# Nanobody design against a Lactococcus ACT domain-containing protein

Target, an ACT domain-containing protein from Lactococcus: MAKVKTPLDELIIESGLRMKVVASRFGLSRSGFYKKRQSPKNLTADEMTKIANIINVDETVVFEAVLKTKVS

Starting nanobody, numbered sequentially along the chain: QVQLQESGGGLVQAGGSLRLSCAASGSSSPALRTDWDRQAPGKQRELVATIYITDTTEYADSVKGRFTISRDNAKNTVYLQMNSLKPEDTAVYYCNAVGIDSNGRLRTYWGQGTQVTVSS

Folding the sequences together gives this model.
């Protein structure tokens, strides 16, 4: 199964944190965090703000990245 | 309950201009993303322009340089300024917006559409 990079993935990568570390701070396994990132409908506003705090960016930057992700 | 009200459509000669408005009511917070789509008879719905809460904008290639999307947060309204209109711009234009519902989830709200007709 091919991994799809999303605008949110790129934002997290640019932070310099490993995805494993971000997932751990978010409170999920790496695979659980991947599932959360695959669809904007799976993230709540509080969860998006939590990601923003972990990677030290403004929450509106995360909102934009999530909403640029295509959802099937 | 969030409601979107479109206005500003009508009949215009080619080369003319129209300004569409998408006013949101029933929400105290600005939309995270607002789109203008259009659909001509017998064609698929097409994304025309997008504005994000960050003020980032995106446009379809067919309208770049002619259309401008903008937002007035005080009026909770998004505009589409359409210049140099062509007959192929004839369509029903829809606004739709993504916001956060009372459960903290993303939710899309839809307008009813407004007709734009460009005569040659």

All structures and binding effects described here were computed, not observed experimentally.

1. The variant with L to R at position 106, in the binder's CDR3, was judged strongly detrimental to predicted binding. L106 had rested against target P40 and M48, whereas the arginine variant could not be placed on the target reliably. Putting a charge on this nonpolar patch was a plausible cause. The starting design remained the incumbent.

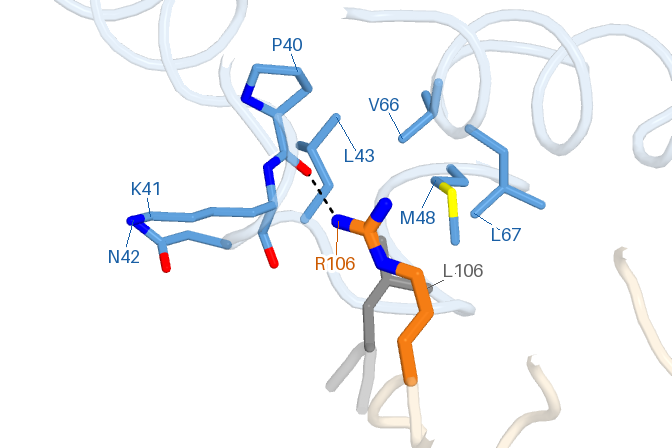
L to R at binder position 106 near target P40, M48 and L67, with the old side chain gray, the new one orange and target residues blue. In every panel, a dashed line is a polar contact in that particular model; the discussion ignores those that don't recur across predictions.

2. The variant combining T to S at position 54 (CDR2) with R to G at 105 and L to F at 106 (CDR3) showed poorer predicted binding. S54 still hydrogen-bonded to target E64 but lacked threonine's packing, and G105 gave up contact with target T44. F106 reached target M48, V66 and L67 but left P40. Binder R33 and Y52 also stopped packing against target L67. No single change could be blamed, and none was kept.

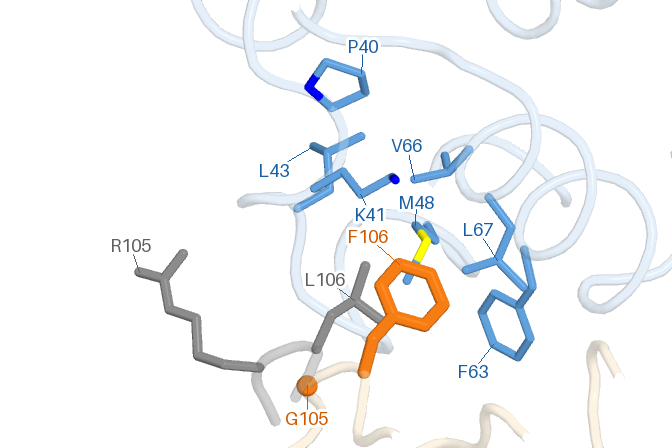
L to F at 106 and R to G at 105, with target P40, M48, V66 and L67.

3. Predicted binding improved with I to F at position 100, in CDR3. Isoleucine had touched only target A45, while phenylalanine also reached M48 and F63. The larger ring probably filled the hydrophobic space between these helical residues better. Binder L106 also picked up target L67, although binder R33 no longer packed there. This variant became the incumbent.

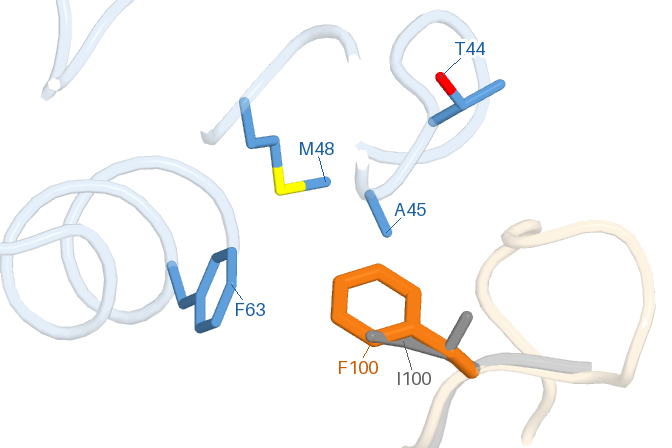
I to F at 100, with target A45, M48 and F63.

4. For L to A at position 106, the computed verdict was detrimental. Leucine had covered target P40, M48 and L67, and alanine made no lasting contact. A methyl group was apparently too short to reach this patch, and L106 stayed.

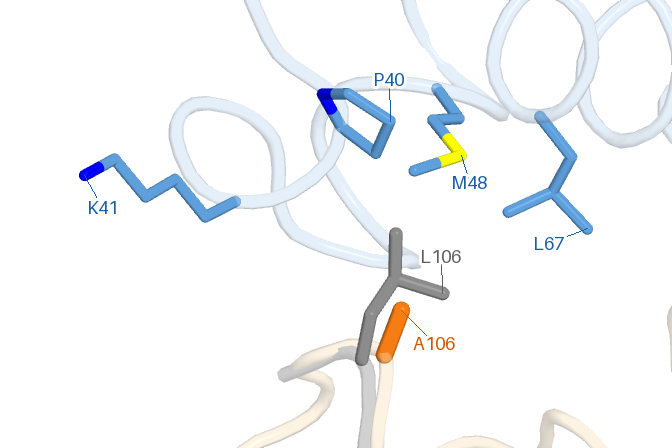
L to A at 106, with target P40, M48 and L67.

5. The variant with T to H at position 54 showed much poorer predicted binding. Threonine had packed against target T60 and E64 and hydrogen-bonded to E64. Histidine hydrogen-bonded to both and lay against T60 and V61, but neither it nor binder T56 packed against E64. The rigid ring may have fitted badly beside that glutamate, though the contacts hardly accounted for so large a drop. T54 stayed.

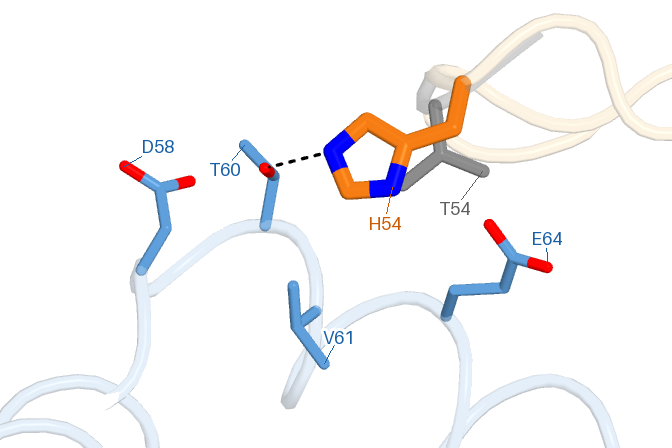
T to H at 54, with target T60, V61 and E64.

6. Predicted binding improved with R to Q at position 33, in CDR1. Arginine had hydrogen-bonded to the backbone of target L67, which glutamine only grazed. Meanwhile, binder R105 gained a hydrogen bond to the backbone of target N42, and binder L106 shifted from target P40 to K41. The benefit may therefore have been indirect, with a smaller, neutral side chain letting CDR3 settle differently. This variant became the incumbent.

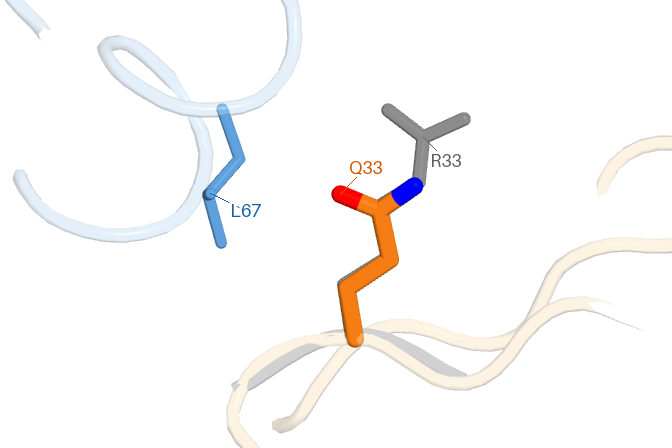
R to Q at 33, with target L67.

7. For E to Q at position 58, in CDR2, the computed verdict was inconsequential. Binder E58 had formed a salt bridge with target K68 in the starting design, but in the incumbent it scarcely reached that lysine. Neither did glutamine, so removing the charge probably cost little. The incumbent was unchanged.

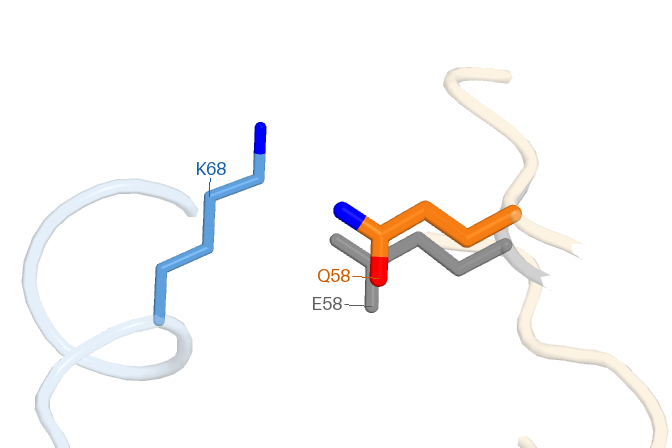
E to Q at 58, with target K68.

8. The variant combining T to R at position 54, E to Q at 58 and G to W at 99 (CDR3) showed better predicted binding. R54 retained threonine's packing against target T60 and E64, extended it to V61 and hydrogen-bonded to T60. Its backbone now supplied the hydrogen bond to E64. A long, flexible, positive side chain could suit this acidic stretch better than histidine's ring. Q58 remained marginal, and neither residue at 99 made steady target contact. R54 was thus the likeliest contributor, but it was not tested alone. All three changes entered the incumbent.

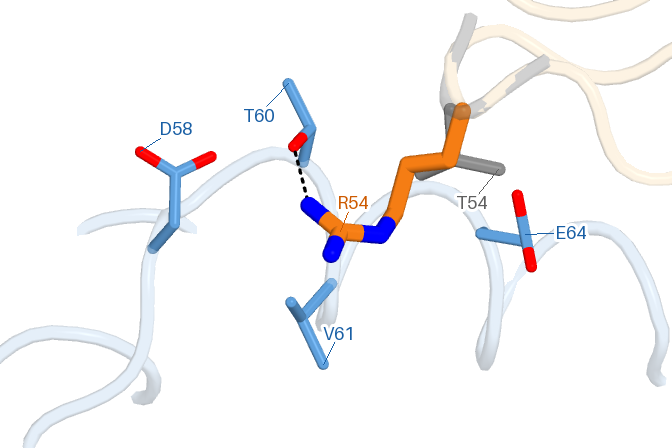
T to R at 54, with target D58, T60, V61 and E64.

9. Predicted binding worsened with Y to I at position 52 (CDR2), G to R at 104 (CDR3) and R to T at 105. Like tyrosine, I52 touched target E64, L67 and K68. R104 preserved the backbone hydrogen bond to target A45 and added a salt bridge to target D46, while binder R54 traded its backbone bond to target E64 for a salt bridge. However, T105 lay against target T44 without bonding to N42, and binder L32 lost target F63. The new charge pairs apparently did not offset the losses, and the incumbent stood.

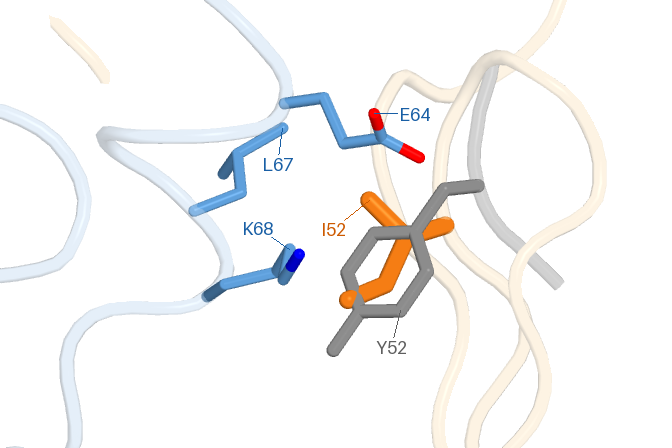
Y to I at 52, with target E64, L67 and K68.

10. For Q to W at position 58, the computed verdict was inconsequential. Glutamine had only brushed target K68, and tryptophan found no stable contact. Similar results for acidic, neutral and aromatic residues suggested that this position lay outside the working interface. Q58 stayed.

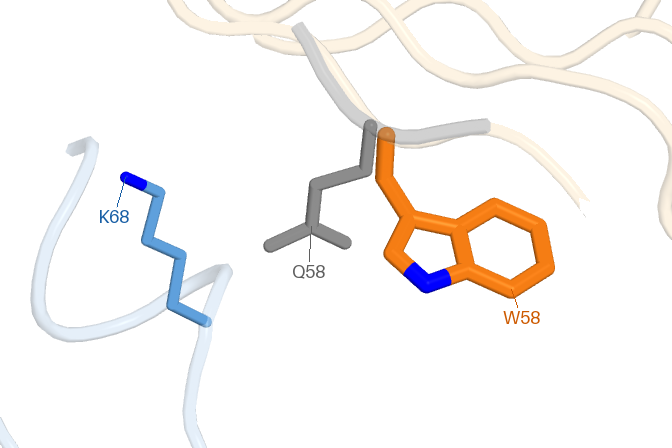
Q to W at 58, with target K68.

11. The variant combining Y to R at position 52, R to S at 105 and L to Y at 106 showed much poorer predicted binding. R52 kept target E64 and K68 but lost L67, and it brought a positive charge close to that lysine. S105 lost the bond to target N42. Y106 exchanged target K41 for V66 and hydrogen-bonded to the backbone of target F63, which binder L32 no longer touched. Weakened hydrophobic packing may have mattered, but the changes could not be separated. None was kept.

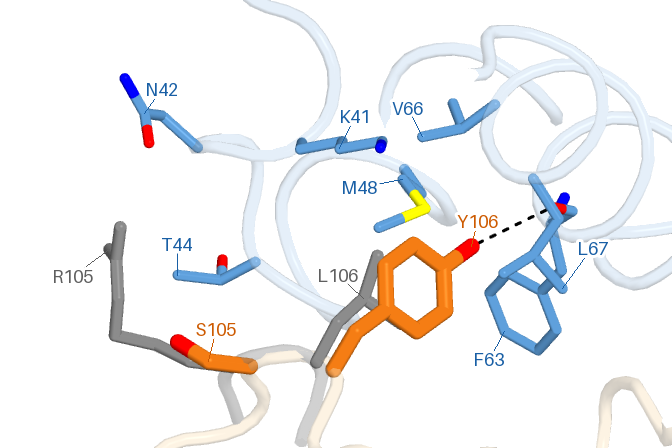
L to Y at 106 and R to S at 105, with target N42, M48, F63, V66 and L67.

12. Predicted binding worsened sharply with three CDR3 changes: F to D at position 100, N to Q at 103 and R to N at 105. The modelled complex was too uncertain to assign contacts. Previously, N103 had only skimmed target T44, and R105 had bonded to target N42. The main suspect was the charged aspartate, which replaced the ring lying against target A45, M48 and F63, although it was not tested separately. The incumbent stood.

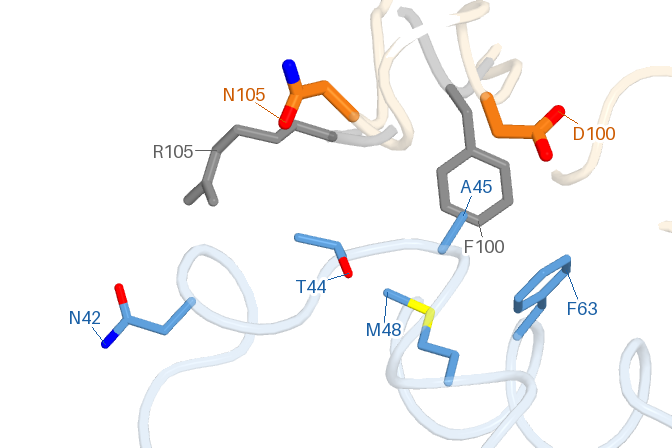
F to D at 100 and R to N at 105, with target N42, A45, M48 and F63.

13. For F to L at position 100, the computed verdict was strongly detrimental. Leucine still touched target A45 and F63 but missed M48. Hydrophobicity alone was apparently insufficient without the ring's reach and flat surface, and F100 stayed.

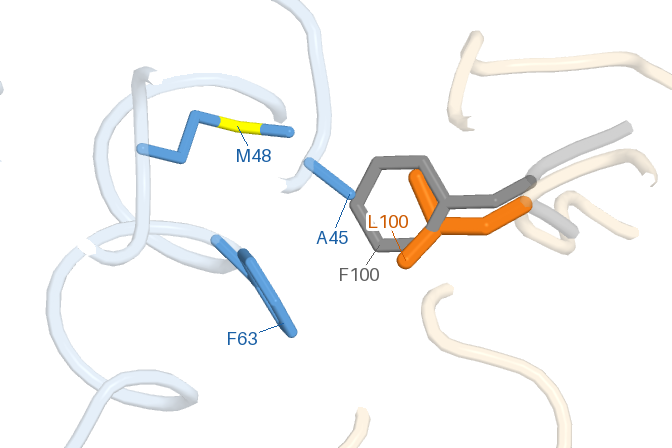
F to L at 100, with target A45, M48 and F63.

14. The variant with Q to I at position 33 showed poorer predicted binding. Isoleucine packed against target L67, which glutamine had hardly reached, but binder R54 lost its backbone hydrogen bond to target E64. As with arginine, closer contact from this position may have come at a cost elsewhere. Q33 stayed.

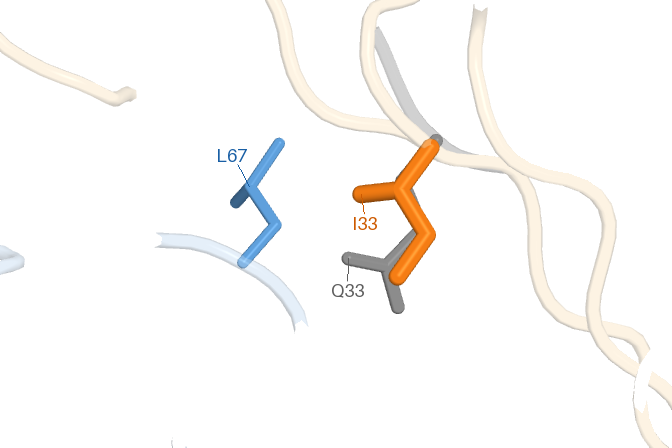
Q to I at 33, with target L67.

15. Predicted binding worsened sharply with L to V at position 32 (CDR1), Q to D at 33 and R to A at 54. V32 kept leucine's contacts with target F63 and L67. D33 set a charge against target L67, from which binder Y52 withdrew. A54 just brushed target T60, losing arginine's hydrogen bonds and its packing along T60, V61 and E64. That was the most visible loss, though any of the changes could have contributed. None was kept.

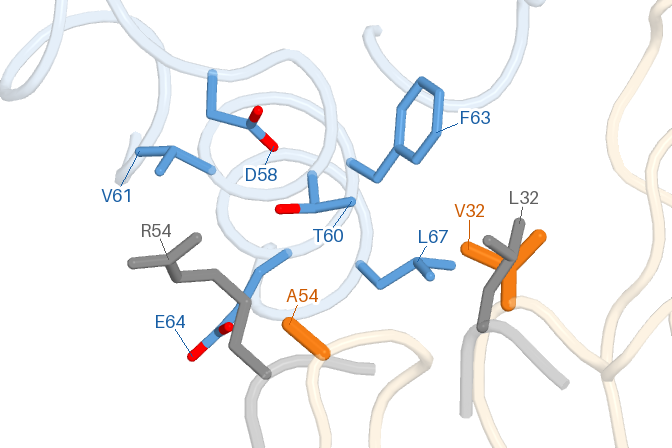
R to A at 54 and L to V at 32, with target T60, V61, F63, E64 and L67.

16. For F to V at position 100, the computed verdict was strongly detrimental. Valine touched only target A45, and binder L106 lost target K41. Like isoleucine and leucine, valine failed to reach target M48, supporting the inference that this site needed a larger side chain. F100 stayed.

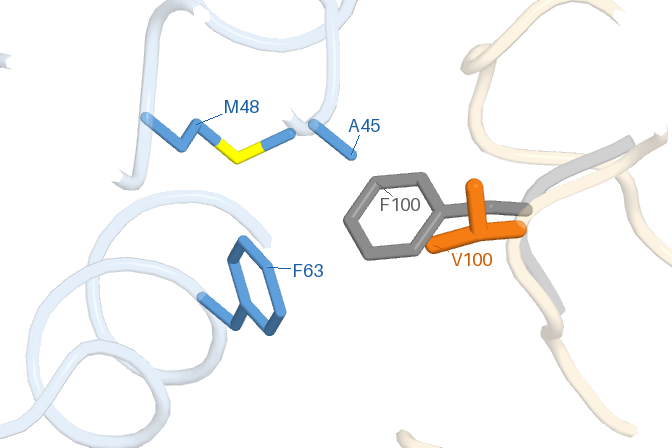
F to V at 100, with target A45, M48 and F63.

The best design overall was variant 8, which carried R to Q at 33, T to R at 54, E to Q at 58, G to W at 99 and I to F at 100. Its interface was modelled with confidence, and its predicted binding was far better than that of the start.

Final sequence: QVQLQESGGGLVQAGGSLRLSCAASGSSSPALQTDWDRQAPGKQRELVATIYIRDTTQYADSVKGRFTISRDNAKNTVYLQMNSLKPEDTAVYYCNAVWFDSNGRLRTYWGQGTQVTVSS

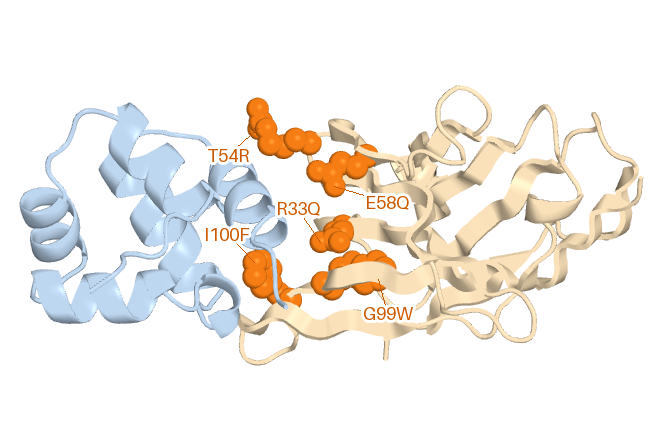
The final complex, with the target pale blue, the binder pale orange and side chains that differ from the start as orange spheres.

Overall, the predictions favored a binder that covered the target's hydrophobic A45, M48, F63 and L67. They preferred phenylalanine at binder position 100 and leucine at 106, with binder L32, Y52 and V98 also gathered around target L67. Along target T60, V61 and E64, the best design used a long, hydrogen-bonding arginine at 54, supported by binder I53 and T56. Binder G104 and R105 bonded to the target backbone at A45 and N42, and every variant replacing R105 fared worse, though always alongside other changes. Neutral, lightly contacting glutamine was preferred at 33, while 58 tolerated varied side chains. The predictions argued against smaller aliphatic residues at 100, alanine or arginine at 106, histidine at 54, and added contacts that displaced existing ones.